# Editing a nanobody against a DUF433 domain-containing protein

The target is a DUF433 domain-containing protein from Thermoleophilia, possibly a single domain of it: MGRASRTFSARFAGDVVERLEARTDNKSALAERYVDEGMRMDDHPGITFRDGPAGRRAALAVGPDVWEVVSVLKSGEDSGAAAITGTAEYLQLDASQVRAAVGYYAVFQDEIDNWISRNRQEAEAAEAAWRREQALLS

The starting binder is a nanobody (VHH): QVQLQESGGGLVQPGGSLRLSCAASGTTLRMSRLGWYRQAPGKERELVASIYLPYEKKYAESVEGRFTISRDNVKNTLYLQMNSLKPEDTAMYYCRDFQSGSWGQGTQVTVSS

Computed backbone of the complex, before any changes:
Amino acid sequence: MGRASRTFSARFAGDVVERLEARTDNKSALAERYVDEGMRMDDHPGITFRDGPAGRRAALAVGPDVWEVVSVLKSGEDSGAAAITGTAEYLQLDASQVRAAVGYYAVFQDEIDNWISRNRQEAEAAEAAWRREQALLS
Amino acid sequence: QVQLQESGGGLVQPGGSLRLSCAASGTTLRMSRLGWYRQAPGKERELVASIYLPYEKKYAESVEGRFTISRDNVKNTLYLQMNSLKPEDTAMYYCRDFQSGSWGQGTQVTVSS
């Protein structure tokens, strides 16, 4: 259960309002997203947000999604600096990019953990479905 | 569209080694569960090895200790290193991406004295 919404009022230049209205029928939702993501990007240099078939998610500005980076890091056997270096090597990233993803994760753990869990569950379900198909046809 | 292409099969003597490759196109495999399967004539296709992320690896009991699954994200390629090969390992070997359900065309491995 999230926090209750609160009213926030601001005046924008007319051309800004026109551009917002051209993008959406729900100005409040889109404005809130822009403000929230803008603040997150300010707080987490190197992080951006992208749309995709599974939904909108945090990503490295250059590189994979944050959940991908964190998933690899959590799956490894190393800790500390070695975990960062190993993750960077696996994903072909700089260590600073891995650290940016880790920094974002430290604040938004539930968001990222849900993405990781979804990917694992999808992979397991696909494997289980194939096994059931083979058992039926045998 | 995911396309998978196996290579590296061949004829080898018992005790020998082969390294199978599975090159992927149309997607990046780094976050997929991937597997190697094999099928001998008249038998069901069986899972030989699977990998999820860089470290979660599983093997069939019949190949444990002899085969090693791995991936190379730069080349977008899945590997199966097969050591101490036995005549029982003779089969068509297939790679699979579980996420998409895609299969490769297969590569033949024949182990004969």

Every structure and binding outcome here comes from prediction, and none from measurement. Residues are numbered sequentially along each chain, not by an antibody scheme, and belong to the binder unless marked as the target's.

The site is mostly helical. On one side, CDR1, CDR2 and nearby framework residues meet target W67, E68, S71, V72, S75 and Y90. On the other, all three CDRs reach a helix carrying target N119, R120, A123 and E127, while framework Y37 lies against target W130.

## CDR1 and CDR2 around the salt bridges

Round 1 makes T28→S in CDR1, where the threonine has no steady contact with the target. The edit is expected to make little difference, and the starting design is kept. The serine also finds no partner, so the missing methyl group probably matters little. Elsewhere, R33 gains a salt bridge to target E124, and R71 stops resting on target Y90.

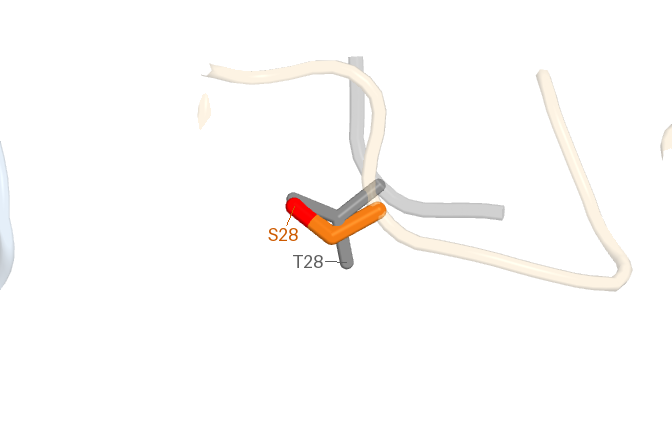
T28→S is shown with the old side chain in gray and the new one in orange, with no target residue (blue in the close-ups) near enough to draw. Here and below, any dashes link polar atoms that lie close in one sampled model; the text counts only contacts that most of the models share.

Round 2 makes E56→Y in CDR2, replacing a glutamate that forms a salt bridge with target R120. This is expected to hurt, and it is dropped. The variant has no reliable pose from which to read contacts. A likely cause is that neutral, bulky tyrosine cannot replace the charge pairing with the arginine.

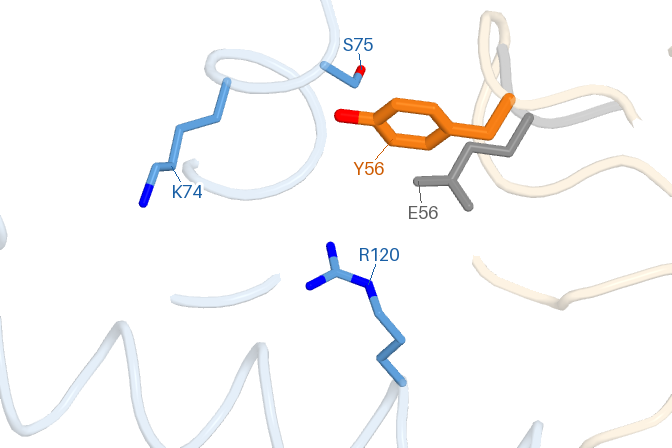
E56→Y is shown with target K74, S75 and R120.

Round 3 makes R30→Y in CDR1. The arginine forms a salt bridge with target E68 and a backbone hydrogen bond with target Y90. The edit is expected to hurt and is not kept. No dependable complex is predicted, perhaps because a rigid aromatic ring fits this spot poorly and offers nothing in return for the salt bridge.

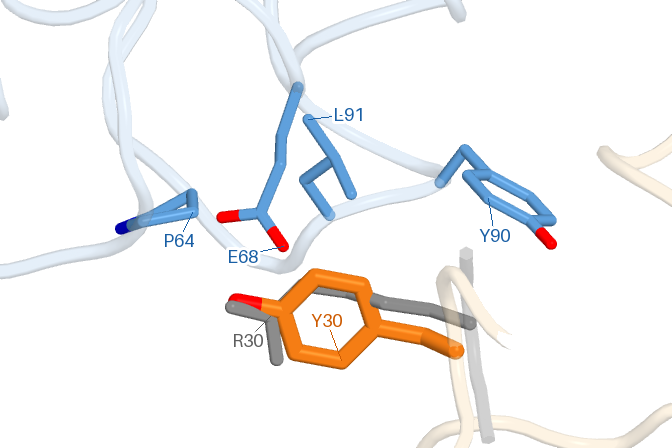
R30→Y is shown with target P64, E68, Y90 and L91.

Round 4 makes Y55→F in CDR2, where the tyrosine lies against target S75 and G76. Predicted binding is essentially unchanged, so the starting design stays. Phenylalanine covers the same residues, which suggests that the hydroxyl group contributes little.

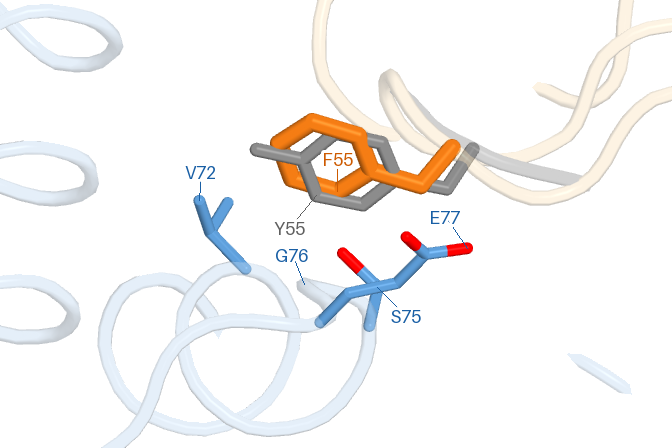
Y55→F is shown with target V72, S75, G76 and E77.

Round 5 combines R30→I with Q99→L in CDR3. R30 bonds to target E68 and Y90, and Q99 rests on target A123. Together the edits are expected to hurt, and the variant is set aside. It cannot be placed on the target with confidence. Both edits exchange a polar side chain for a hydrocarbon, and the cost cannot be assigned to either alone.

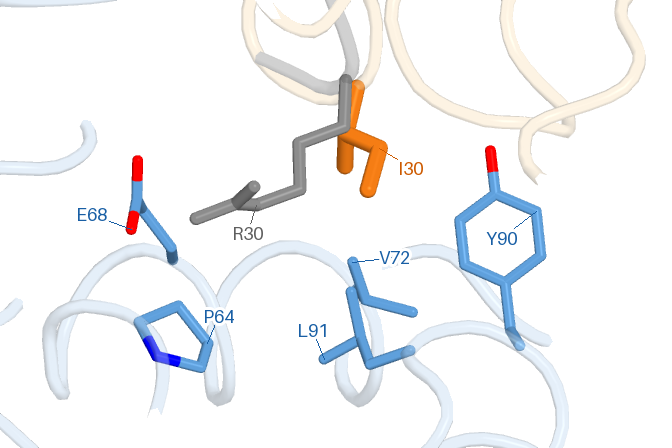
R30→I is shown with target P64, E68, V72, Y90 and L91.

Round 6 makes Y55→K and E56→P, replacing the ring beside target S75 and G76 and the acid paired with target R120. The pair is expected to hurt and is discarded. There is no trustworthy pose. As in round 2, loss of the negative charge is a plausible cause, although proline may also distort the loop and the lysine's share is not isolated.

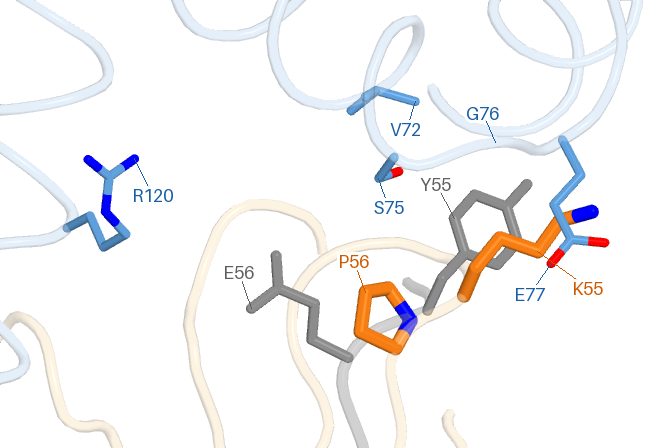
Y55→K and E56→P are shown with target V72, S75, G76, E77 and R120.

Round 7 makes T28→S, R30→I and Y55→N. T28 has no steady partner, R30 bonds to target E68 and Y90, and Y55 covers target S75 and G76. The combination is expected to help, and all three edits enter the best design so far. S28 remains free, I30 sits against target L91, and N55 hydrogen-bonds to the backbone of target S75 while touching target E77. Some framework contacts with target Y90 disappear, as does the contact of Q99 with target A123.

Hydrophobic packing at position 30 and the amide's hydrogen bond may together outweigh the lost salt bridge, but no single edit can be credited. R30→I also appears in round 5, so the accompanying edits seem to matter.

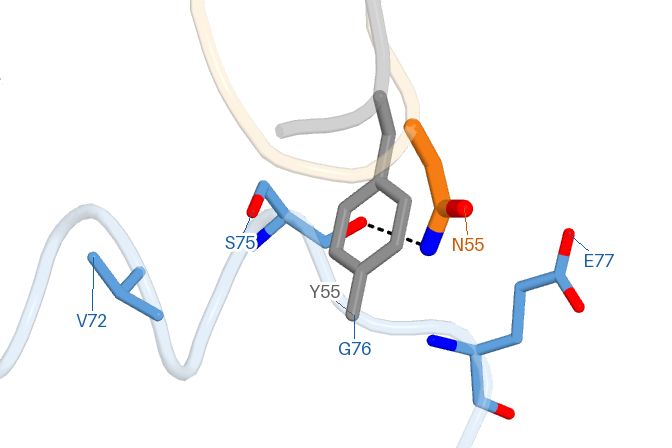
Y55→N is shown with target V72, S75, G76 and E77.

## The target helix from N119 to W130 and the loops facing it

Round 8 makes R33→L in CDR1 and F98→M in CDR3. In the best design so far, R33 rests on target A123 and F98 on target E127. These edits are expected to help, and both are carried forward. L33 lies against target A123 and E127, while M98 only grazes target A126, E127 and W130. I30 gains contacts with target P64 and E68, and M31 with target S71. In exchange, R45, P54 and N55 lose their packing against target W130, V72 and E77, respectively.

Leucine may suit the small nonpolar patch at target A123 better than a long, charged arginine does. Its effect cannot be separated from that of the methionine.

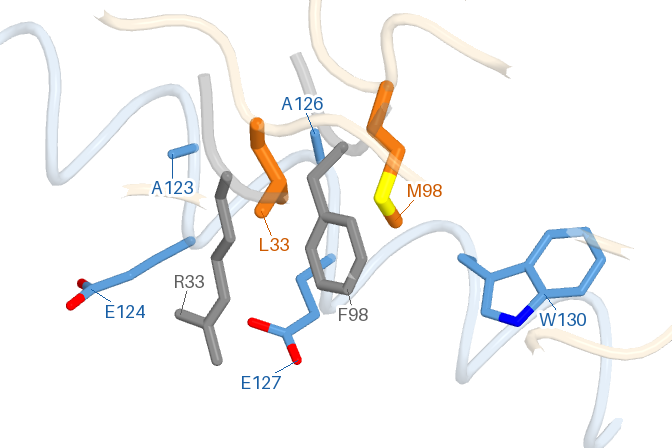
R33→L and F98→M are shown with target A123, E124, A126, E127 and W130.

Round 9 makes Y52→A in CDR2. The tyrosine lies across target N119, R120 and A123, and hydrogen-bonds to target N119 and the backbone of target R120. This single edit is expected to hurt badly, so Y52 stays. No convincing pose remains. Alanine has neither the ring nor the hydroxyl group, and the size of the loss suggests that Y52 anchors the binder on this helix.

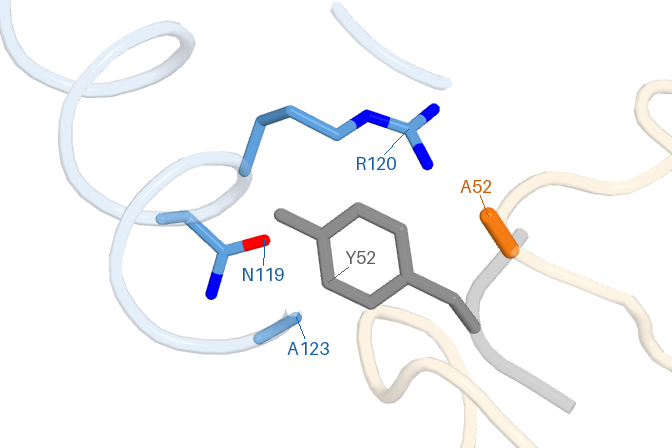
Y52→A is shown with target N119, R120 and A123.

Round 10 makes L33→F, N55→Q and, also in CDR2, K58→M. L33 touches target A123 and E127, and N55 bonds to the backbone of target S75. K58 forms a salt bridge with target E127, though it also sits near the like charge of target R131. The set is expected to hurt a great deal and is rejected.

F33 touches only target A123, Q55 lies along target S75, G76 and E77 without the hydrogen bond, and M58 has no steady partner. R96 gains contact with target W130, but I30 leaves target P64 and E68, and M31 loses a backbone hydrogen bond to target N119. The missing salt bridge and a CDR1 displaced by the larger ring are both plausible causes.

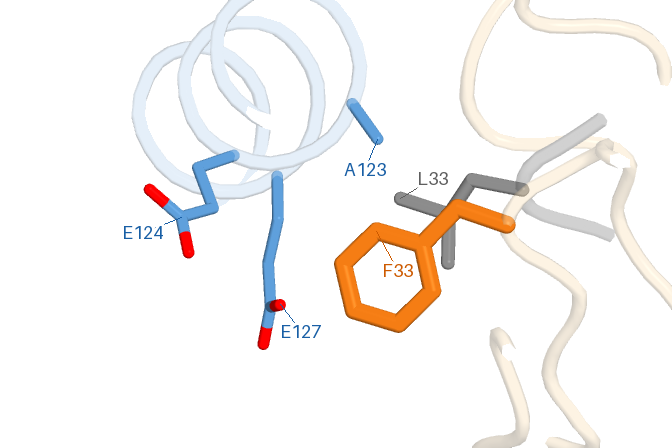
L33→F is shown with target A123, E124 and E127.

Round 11 makes N55→F, E56→D and Q99→T. N55 bonds to the backbone of target S75, E56 pairs with target R120, and Q99 now rests on target E122 and A123. The edits are expected to hurt severely, and none is kept. The binder's placement becomes uncertain. Aspartate keeps the charge but may be too short to pair well, and threonine has less reach than glutamine, although any of the edits could be responsible.

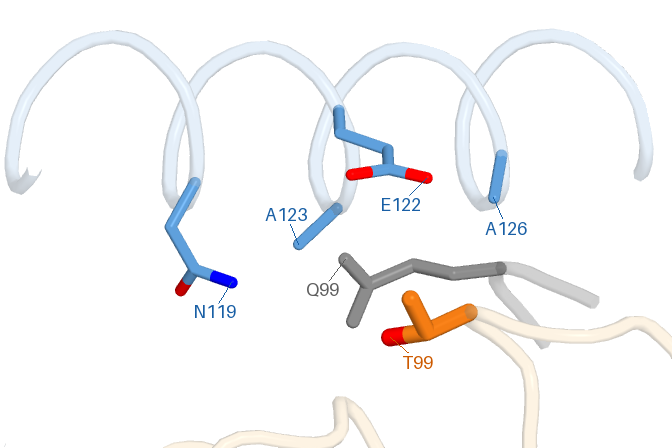
Q99→T is shown with target N119, E122, A123 and A126.

Round 12 makes I30→N, Y52→T and P54→F. I30 sits against target P64, E68 and L91, Y52 spans target N119, R120 and A123, and P54 in CDR2 rests on target Y90. This combination is expected to hurt greatly and is dropped. It yields no reliable complex. Given round 9, losing the tyrosine may be explanation enough, so the round says little about the other two edits.

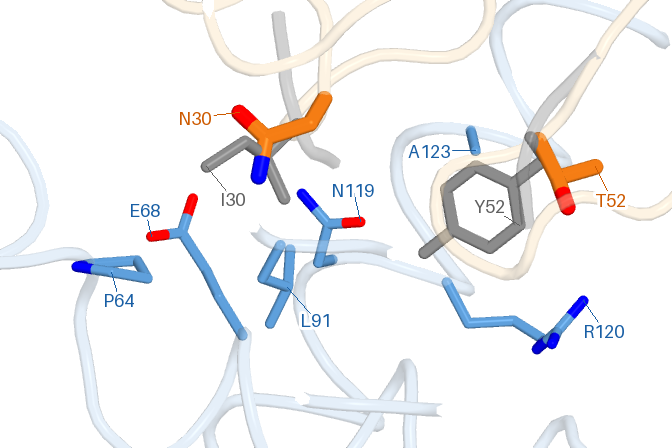
I30→N and Y52→T are shown with the variant laid onto the earlier design's pose, beside target P64, E68, L91, N119, R120 and A123.

## The CDR2 tip near target S75, and neighboring CDR1

Round 13 makes L53→G in CDR2, removing a side chain that lies against target S71, V72 and S75. The edit is expected to help, and it joins the best design so far. G53 has no steady contact itself, but P54 now reaches target V72 and S75, and framework N73 regains a hydrogen bond to target Y90. L33, Y52 and Q99 give up packing against target E127, N119 and E122, respectively. Glycine's small size and backbone freedom probably let the loop settle so that the proline takes over part of the leucine's surface.

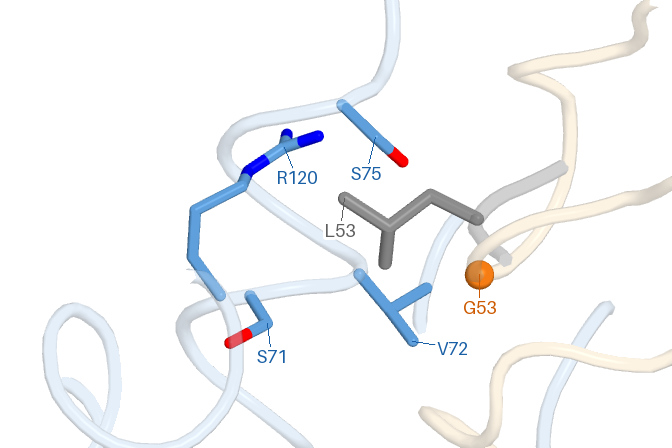
L53→G is shown with target S71, V72, S75 and R120.

Round 14 makes L33→A and N55→S. L33 rests on target A123, and N55 by now only brushes target S75. The pair is expected to hurt substantially and is not retained. A33 and S55 keep those same contacts, while framework L47 loses its contact with target W130. The contacts do not readily explain so large a loss, though alanine may cover the helix less fully than leucine.

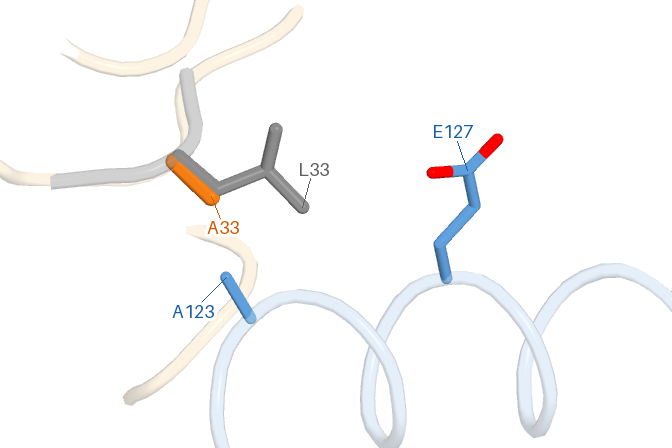
L33→A is shown with target A123 and E127.

Round 15 makes I30→F and N55→L. I30 fits against target P64, E68 and L91, and N55 lightly touches target S75. These edits are expected to hurt markedly, leaving the best design so far unchanged. F30 retains target P64 and L91 but loses target E68, and L55 meets target G76. Together with round 3, this suggests that an aromatic ring is a poor shape for position 30, although the leucine may contribute.

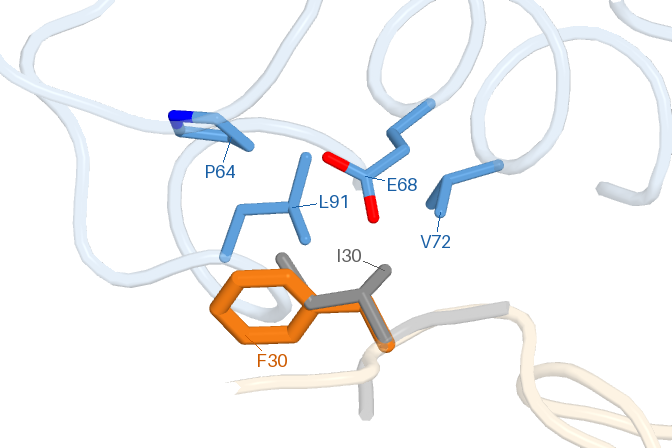
I30→F is shown with target P64, E68, V72 and L91.

Round 16 makes N55→K, at the asparagine that skims target S75. It is expected neither to help nor to hurt, and N55 stays. K55 forms a salt bridge with target E77, S28 gains a hydrogen bond to target E68, and L33 again touches target E127. The new charge pair may lie exposed at the edge of the site, where competing water would leave little net gain.

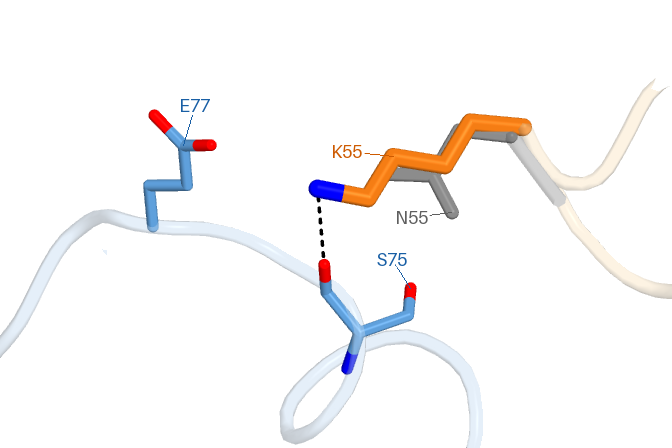
N55→K is shown with target S75 and E77.

## The whole interface

The best design overall comes from round 13 and is predicted to bind far better than the starting nanobody. It carries T28→S, R30→I, R33→L, L53→G, Y55→N and F98→M.

Its sequence is: QVQLQESGGGLVQPGGSLRLSCAASGTSLIMSLLGWYRQAPGKERELVASIYGPNEKKYAESVEGRFTISRDNVKNTLYLQMNSLKPEDTAMYYCRDMQSGSWGQGTQVTVSS

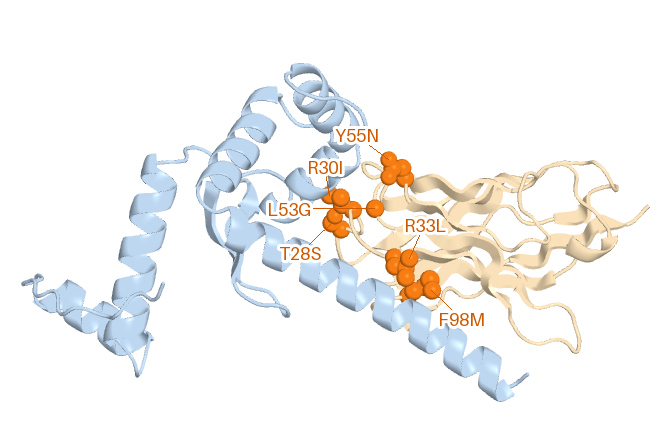
The final complex is shown with the target in pale blue, the binder in pale orange and the side chains that differ from the start as orange spheres.

Along the target helix from N119 to W130, the predictions most clearly favor tyrosine at position 52, which supplies both packing and hydrogen bonds, and glutamate at 56 opposite target R120. Evidence from combined edits also favors leucine at 33 over target A123 and lysine at 58 opposite target E127. M31 and Q99 add modelled hydrogen bonds to target N119, and framework Y37 and L47 cover target W130.

On the other side of the site, the predictions favor a branched aliphatic residue at 30, against target P64, E68 and L91, though only in combination with other edits. Glycine is favored at 53, beside a P54 that lies on target V72, S75 and Y90. Positions 28 and 55 tolerate the single edits tried there, without clear gain.

The predictions argue against removing Y52, replacing E56 or placing an aromatic ring at 30. Less directly, they also disfavor a much larger or smaller side chain at 33 and the replacement of K58 or Q99.